# Redesigning an antibody Fv against YerC/YecD

The target is the TrpR-like protein YerC/YecD from the Terrabacteria group.

Target sequence: MEVGSKLRDPLIDRLFEDILLLESKEECYRFFADLCTVGEIKALAQRLEVARMLYDNKTYAAIGERTGASTATISRVKRFLEYGAGGYSLILTREQTRKKKTTDAVEGKRTREENAGGD

Starting Fv, numbered sequentially along each chain: VH: QVQLVQSGGGVVQPRRSLRLSCAASGFTIRTYAMHWVRQAPGKGLEWVAVIQGYDGLTYYADSVKGRFTVSRDNSKNTLYLQMNSLRAEDTSVYYCARVYLEEDDDDDVSTYMDTWGQGTLVTVSS VL: QPVLTQPPSASGSPGQRVTISCSGSSSNIGNFQVNWYQQLPGTAPKLLIYSDNKRASGVPDRFSGSKSGTSASLAISGLQSEDEAVYYCAAEDSSGLGYYVFGGGTKLTVL

Computed backbone of the complex, before any changes:
């Protein structure tokens, strides 16, 4: 599926370029709080959590319970996760990589401390 | 013109390996999800595997997990199915198919296998 | 066996109407779009109906699809000898990412 044939627009290009200027979670909160309604932000967050849970092989029942998403919403997110422009997969794989680095650093630190173990 | 041309089939002994190819033309394989679907002689269609566009995540039917691997070479615009530890029940015509995502207005998104390869016969026999 | 249930065969005379059923569950047809594929003898499958009821390019309007609950139906009116083929329903399945399921196929004979 080709990215963004309906999204090709100079204003949208500029929006994405400006989003790339954000450097922290705090800056994201400030920018998106000004740009969006609370409802819009919550809808985006819900869809991303649904995608994350689908990626982790959670059931529709578990996803609905945690996120409040309808089965229609879950099925729509699943379709884009599987057949969309790869945006969900892009972010979710990067999250997995970041999570693995944090876990490996903690386990490596714990292992080194245990091996060095004070007598 | 969008086309999928398949190759690589043949007769192979059980527990051996075979790699199927599916060459795409008229579109860039990197941005499309692609399915492998097989059909045993005289039987119906059975889904085998899918590779997603872009990041290339793969998913497999339970019957082939751990034995089959889908991959692609974007520079050759070609999809592959590596079939290892072949069994007699893997004997089938194997099809590759492109998934098209159709975006209607603002509302509905449709997905379907819009283009199929011609099929490649794999026979696993002693 | 196939996850989606279709009658193994169907028949009709030229000019008549025939329907082919497809029965699934909430894990597939109930939550996902149904597609139909036509396979003429000795050929690869071809998309016929997508998104429950939309005709693929070049498919005559005598082919129609519908969906209700966990069941889908393909209707062929004005039956012609060239319609003799095997018809498969298909859908995604919520059992896992990437999972896709087909019906067992219905062999349509034109009498």
């Amino acid at each position: 599926m080709e990215v963004g044939s309906k999204l090709r627009d100079p204003l949208i290009d500029r929006l994405f370029e400006d989003i790339l200027l954000l450097e922290s979670k705090e800056e994201c909160y400030r920018f998106f709080a000004d740009l969006c309604t609370v409802g819009e932000i919550k809808a985006l967050a819900q869809r991303l959590e649904v995608a994350r849970m689908l990626y982790d092989n959670k059931t529709y029942a578990a996803i609905g319970e945690r996120t409040g998403a309808s089965t229609a919403t879950i099925s729509r997110v699943k379709r884009f996760l599987e057949y969309g422009a790869g945006g969900y997969s892009l972010i979710l794989t990067r999250e997995q990589t970041r999570k693995k680095k944090t876990t490996d650093a903690v386990e490596g630190k714990r292992t080194r401390e245990e091996n060095a173990g004070g007598d | 013109q969008v086309q999928l041309v398949q190759s690589g089939g043949g007769v192979v002994q059980p527990r051996r390996s075979l790699r199927l190819s599916c060459a795409a033309s008229g579109f860039t394989i990197r941005t499309y999800a692609m399915h492998w679907v097989r059909q045993a002689p005289g039987k119906g269609l059975e889904w085998v595997a899918v590779i997603q566009g872009y990041d290339g995540l793969t998913y497999y039917a339970d019957s082939v997990k751990g034995r089959f691997t889908v991959s692609r070479d974007n520079s050759k615009n070609t999809l592959y199915l590596q079939m290892n530890s072949l069994r007699a029940e893997d004997t089938s015509v194997y099809y590759c198919a492109r998934v098209y995502l159709e975006e209607d207005d603002d509302d509905d998104v449709s997905t379907y296998m819009d283009t199929w390869g011609q099929g490649t016969l794999v026979t696993v026999s002693s | 066996q196939p996850v989606l249930t279709q009658p193994p065969s169907a028949s009709g005379s030229p000019g008549q109407r025939v329907t082919i059923s497809c029965s699934g569950s909430s894990s597939n047809i109930g939550n996902f779009q149904v597609n139909w594929y036509q396979q003429l003898p000795g050929t690869a499958p071809k998309l016929l109906i997508y998104s429950d009821n939309k005709r693929a390019s070049g498919v005559p309007d005598r082919f129609s699809g519908s969906k209700s609950g966990t069941s889908a139906s393909l209707a062929i009116s004005g039956l012609q000898s060239e319609d003799e083929a095997v018809y498969y329903c298909a859908a995604e399945d919520s059992s896992g990412l990437g999972y896709y399921v087909f019906g067992g196929g219905t062999k349509l004979t034109v009498l």

Every structure and binding effect here is computed and, however believable, has not been measured.

Step 1. VL E92N is computed to be favorable. The original glutamate forms salt bridges with target Lys78 and Arg79, but also sits near the negative charge of target Glu82. Asparagine gives up the bridges and hydrogen-bonds to target Tyr83, while VH Glu103 gains a salt bridge with target Arg76. Relief of charge repulsion may be part of the benefit. This design becomes the template, the best so far and the base for further substitutions.

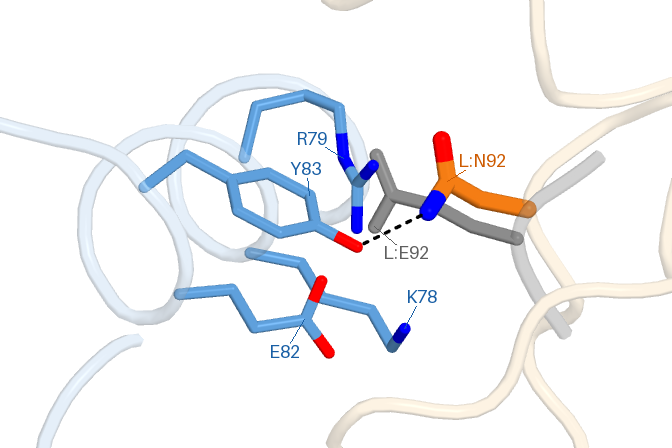
VL E92N, with the old side chain in gray, the new one in orange, and target Lys78, Arg79, Glu82 and Tyr83 in blue. Dashes in these pictures mark polar contacts in a single prediction; the description keeps to bonds found in a majority of the models.

Step 2. VH Q52N + VL D93F gives a poorer predicted binder than the template. One carbon shorter than glutamine, VH Asn52 still rests against target Glu82 but loses the hydrogen bonds to target Ser89 and the Leu81 backbone. VL Phe93 makes no lasting contact, whereas the aspartate's backbone bonds to target Lys78. Either loss could be responsible.

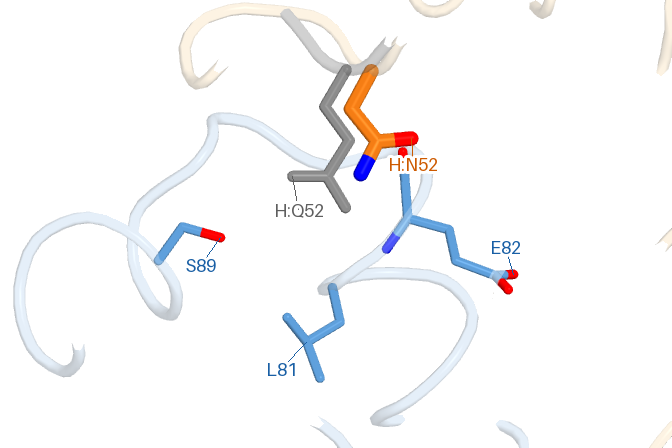
VH Q52N beside target Leu81, Glu82 and Ser89.

Step 3. VH A33I + VL Y99R is expected to hurt badly. In the template, VH Ala33 lies against target Tyr83, and VL Tyr99 only grazes target Glu82. The variant cannot be placed reliably on the target, so its contacts are unknown. Branched isoleucine may crowd a space that suits alanine, though the arginine could also be to blame.

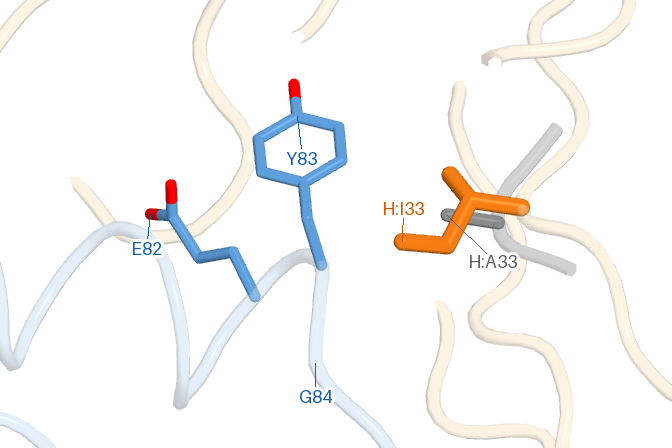
VH A33I with target Glu82, Tyr83 and Gly84.

Step 4. VL N92M + VL G98M is computed to be about neutral, so the template stays. VL Met92 trades the hydrogen bond to target Tyr83 for packing against Lys78, Arg79 and Tyr83. VL Met98 preserves the glycine's backbone bond to target Glu82 and adds contact with Glu82 and Tyr83. The extra packing may roughly offset what is lost.

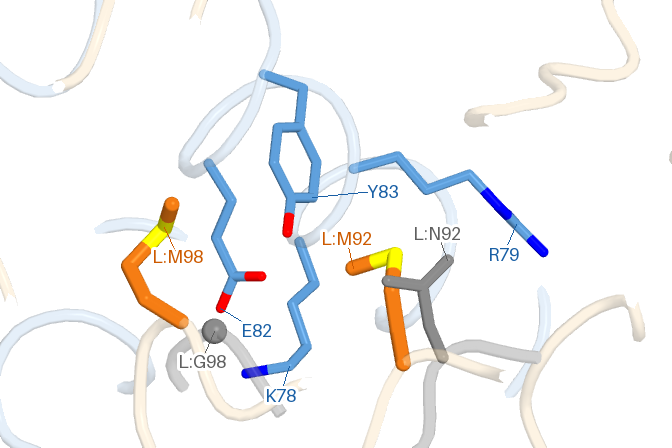
VL N92M + VL G98M among target Lys78, Arg79, Glu82 and Tyr83.

Step 5. VH A33P + VH L57P is computed to be unfavorable. VH Pro33 still meets target Tyr83, but VH Pro57 touches target Ser89 in place of Tyr55. VH Thr31 and VH Tyr54 also lose their hydrogen bonds to the backbone of target Met1. Proline restricts the main chain, so a change in loop shape could explain these indirect losses.

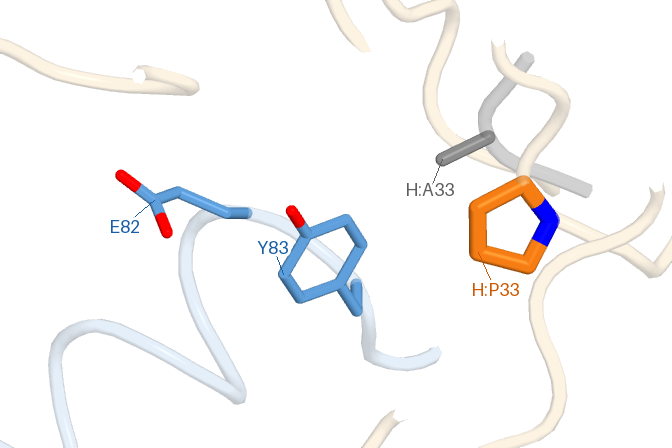
VH A33P next to target Glu82 and Tyr83.

Step 6. With VH Q52W + VL F32M, the Fv is a better predicted binder. VH Trp52 drops glutamine's hydrogen bonds and lays its broad ring against target Leu81 and Glu82. At VL position 32, phenylalanine's contacts with target Ser75, Lys78 and Arg79 give way to methionine's with Tyr60 and Lys78. Better burial of nonpolar surface is a plausible reason, although neither substitution is tested alone. Both enter the template.

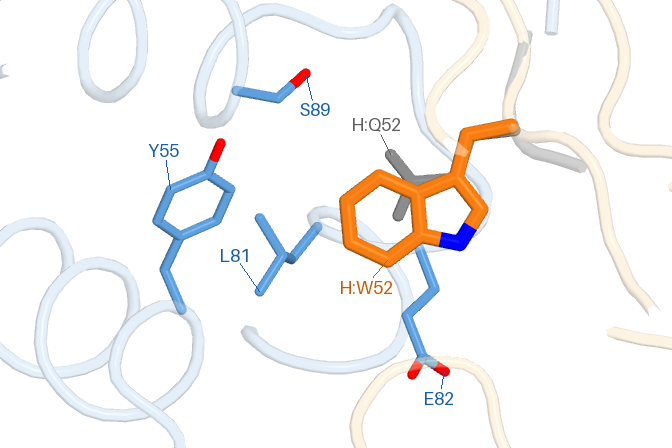
VH Q52W with target Tyr55, Leu81, Glu82 and Ser89.

Step 7. VL M32W is computed to be strongly unfavorable. Tryptophan keeps the contact with target Lys78 and picks up Arg79, but leaves Tyr60. Because this is a single substitution, the preference for methionine is clear. A slim, flexible chain probably fits between target Tyr60 and Lys78 more easily than a rigid double ring, though the contacts alone hardly explain so large a penalty.

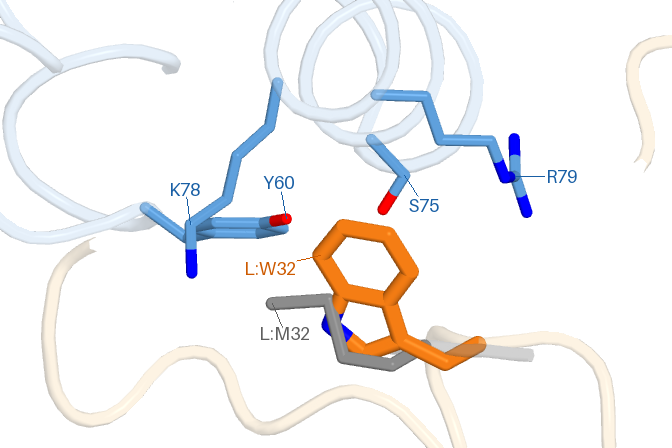
VL M32W amid target Tyr60, Ser75, Lys78 and Arg79.

Step 8. VH G53P + VH D55E is expected to help. Where glycine has no stable contact, VH Pro53 presses against target Tyr83. VH Glu55 gives up aspartate's hydrogen bond to target Ser89, but its longer chain lies along both Ser89 and Leu90. The gain could come from this added packing or from proline stiffening CDR-H2. The pair is carried forward in the template.

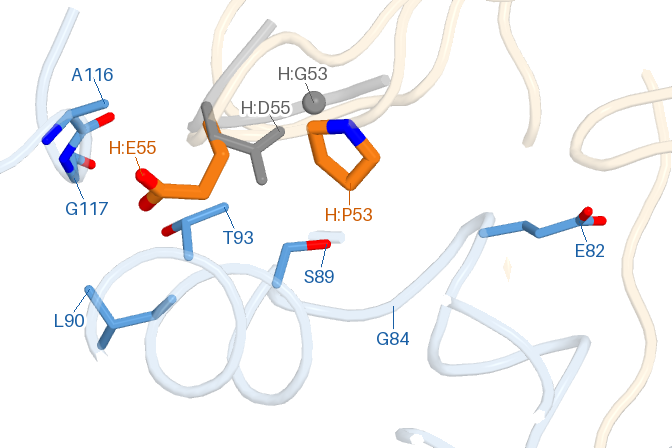
VH G53P + VH D55E with target residues including Glu82, Gly84, Ser89 and Leu90.

Step 9. VH Y32H + VL N92F makes a far poorer predicted binder. The smaller VH His32 only brushes target Met1 and Glu2, which tyrosine packs against. VL Phe92 stays on target Tyr83 but cannot make the hydrogen bonds that asparagine now forms with both Glu82 and Tyr83. Weakening two separate patches may account for the size of the drop.

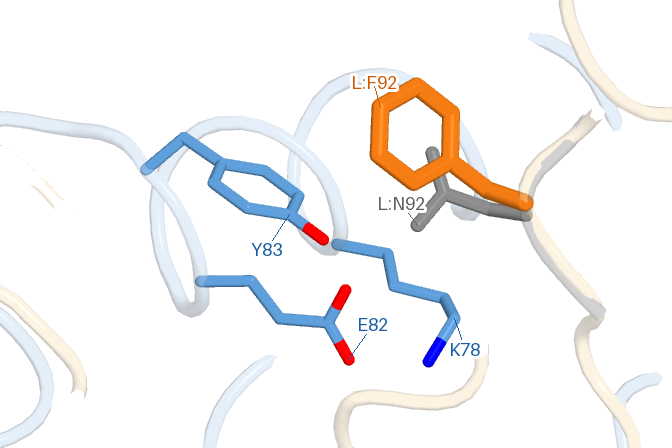
VL N92F near target Lys78, Glu82 and Tyr83.

Step 10. VH Y32W + VH T111H is expected to hurt. VH Trp32 holds on to target Met1 but loses Glu2, while VH His111 meets target Arg79 and Tyr83 just as threonine does. The lost contact may matter, or the larger rings may fit awkwardly; the contacts do not settle which.

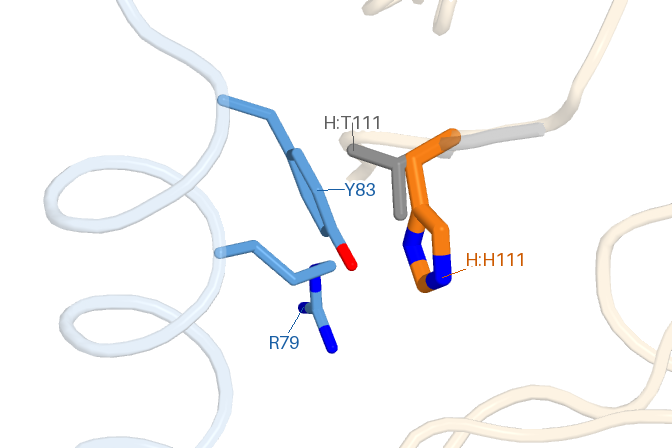
VH T111H beside target Arg79 and Tyr83.

Step 11. The pair VH V109I + VL G98D is computed to be highly unfavorable. VH Ile109 retains valine's contacts with target Arg79 and Phe80 and adds Arg76. VL Asp98, however, loses the backbone bond to target Glu82, and neighboring VL Leu97 comes away from target Tyr55. Placing an acid near target Glu82 seems the likelier culprit, echoing the repulsion suggested in step 1.

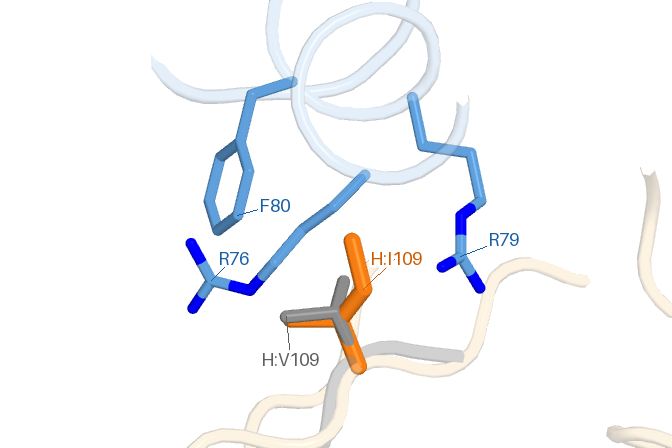
VH V109I with target Arg76, Arg79 and Phe80.

Step 12. VH T28I is expected to make little difference, and the template is kept. Threonine and isoleucine both just skim target Glu2. A side chain at the rim of the interface probably buries too little for a switch from polar to nonpolar to matter.

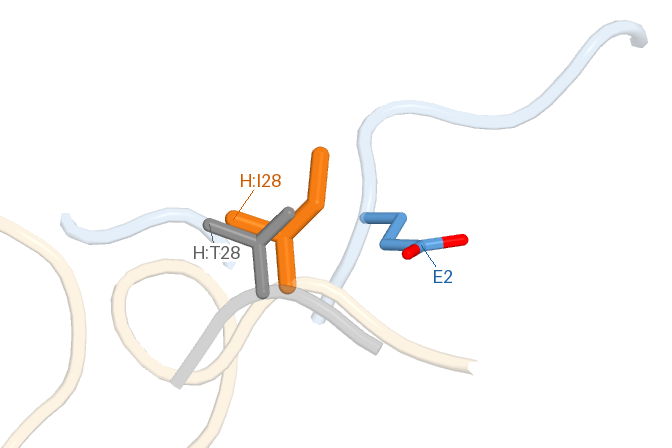
VH T28I near target Glu2.

Step 13. The variant carrying VH W52Y + VH E55T is a poorer predicted binder. VH Tyr52 gains a hydrogen bond to target Glu82 but lacks tryptophan's contact with Leu81. The shorter VH Thr55 reaches target Ser89 but not Leu90, and VL Asn92 loses its own bond to target Glu82. The new hydrogen bond apparently fails to repay these losses.

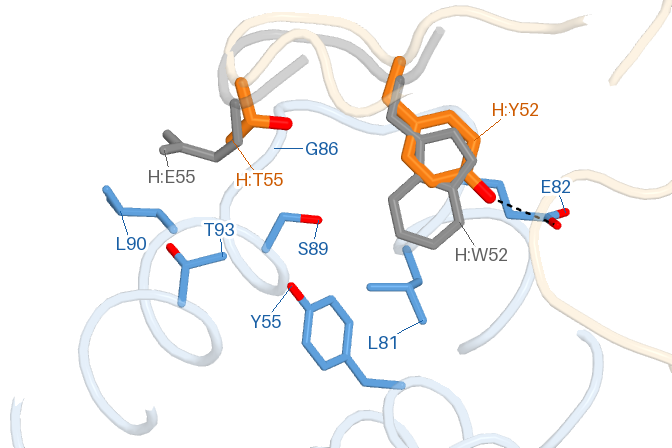
VH W52Y + VH E55T with target residues including Leu81, Glu82, Ser89 and Leu90.

Step 14. VH R30Y + VL G98F is computed to be unfavorable. Neither residue at VH position 30 engages the target steadily. VL Phe98 leans on target Leu81 and Glu82 but forfeits the backbone bond to Glu82. Target Met1 also loses its hydrogen bonds to VH Thr31 and VH Tyr54, so the trouble could originate in either antibody chain.

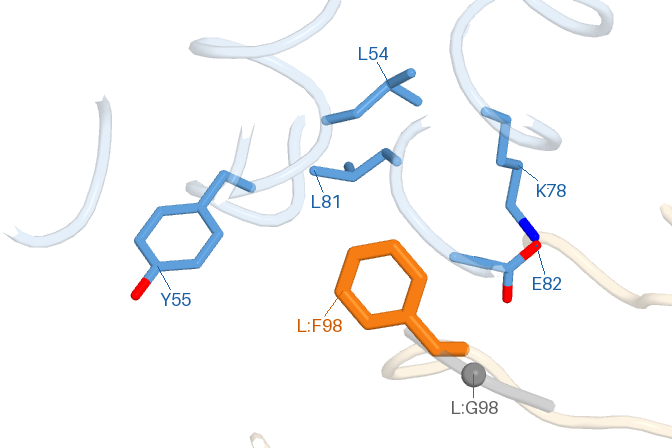
VL G98F among target Leu54, Tyr55, Lys78, Leu81 and Glu82.

Step 15. Introducing VH Y54F + VH V109M is expected to hurt. Without the hydroxyl, VH Phe54 cannot bond to the backbone of target Met1, and it touches Ala85 but no longer Gly86. VH Thr31 and VH Leu101 also lose contacts with target Met1. VH Met109 keeps the backbone bond to target Arg79 but packs only against Phe80. A looser hold on the target's N-terminus is a plausible cause.

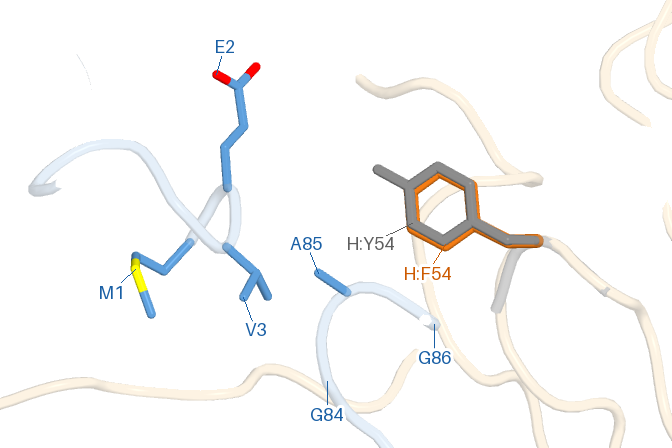
VH Y54F with target Met1, Glu2, Val3, Gly84, Ala85 and Gly86.

Step 16. VH T28N + VH T111I yields a predicted binder about equal to the template, and is not adopted. VH Asn28 remains at the fringe of target Glu2. VH Ile111, beta-branched like threonine, keeps the contacts with target Arg79 and Tyr83. VH His35 loses its hydrogen bond to target Tyr83 without an evident net cost.

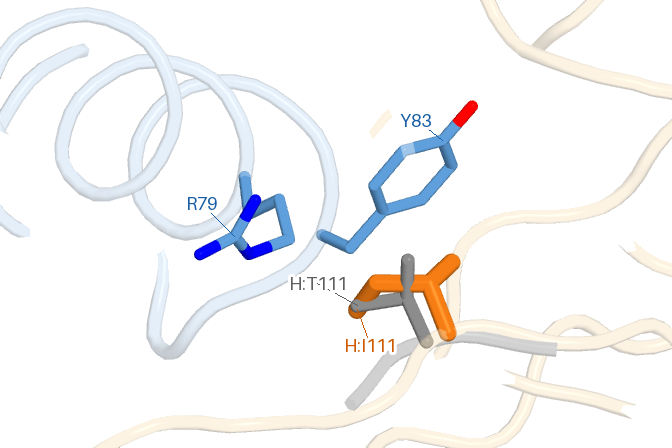
VH T111I next to target Arg79 and Tyr83.

The best design overall is the template from step 8, a far better predicted binder than the starting Fv, with a confidently modelled interface. It carries VH Q52W + VH G53P + VH D55E + VL F32M + VL E92N.

Final sequence: VH: QVQLVQSGGGVVQPRRSLRLSCAASGFTIRTYAMHWVRQAPGKGLEWVAVIWPYEGLTYYADSVKGRFTVSRDNSKNTLYLQMNSLRAEDTSVYYCARVYLEEDDDDDVSTYMDTWGQGTLVTVSS VL: QPVLTQPPSASGSPGQRVTISCSGSSSNIGNMQVNWYQQLPGTAPKLLIYSDNKRASGVPDRFSGSKSGTSASLAISGLQSEDEAVYYCAANDSSGLGYYVFGGGTKLTVL

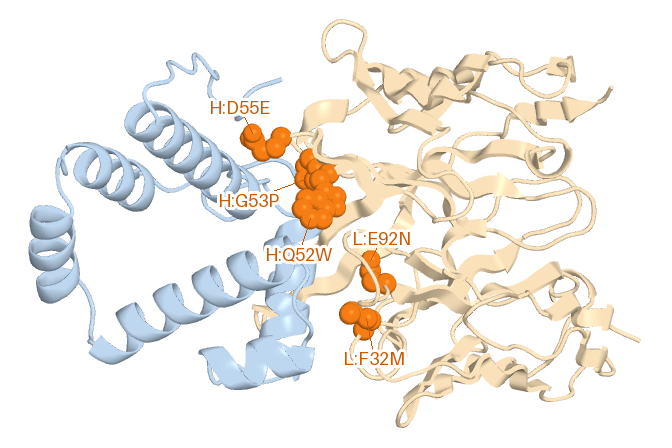
The final complex, with the target in pale blue, the Fv in pale orange, and side chains that differ from the start as orange spheres.

The predictions favor a binder built around target Tyr83 and Glu82. Compact or aliphatic side chains (VH Ala33, Pro53, Val99, Leu101 and Thr111) surround the tyrosine, while the neutral amide of VL Asn92 hydrogen-bonds to both target residues. At VL position 98, the backbone bond to target Glu82 seems more important than size: glycine and methionine keep it, whereas aspartate and phenylalanine lose it in poorer designs.

Around that core, the favored set is a broad aromatic, VH Trp52, on target Leu81; a long side chain, VH Glu55, reaching target Leu90; and flexible VL Met32 against target Tyr60 and Lys78. VH Thr31, Tyr32 and Tyr54 hold the target's N-terminus, and designs that loosen this hold repeatedly fare worse.

The predictions argue against acids near target Glu82, tryptophan at VL position 32, and phenylalanine where it costs a hydrogen bond. Only the preferences for asparagine over glutamate at VL position 92 and methionine over tryptophan at VL position 32 rest on single substitutions; the others are inferred from pairs and modelled contacts.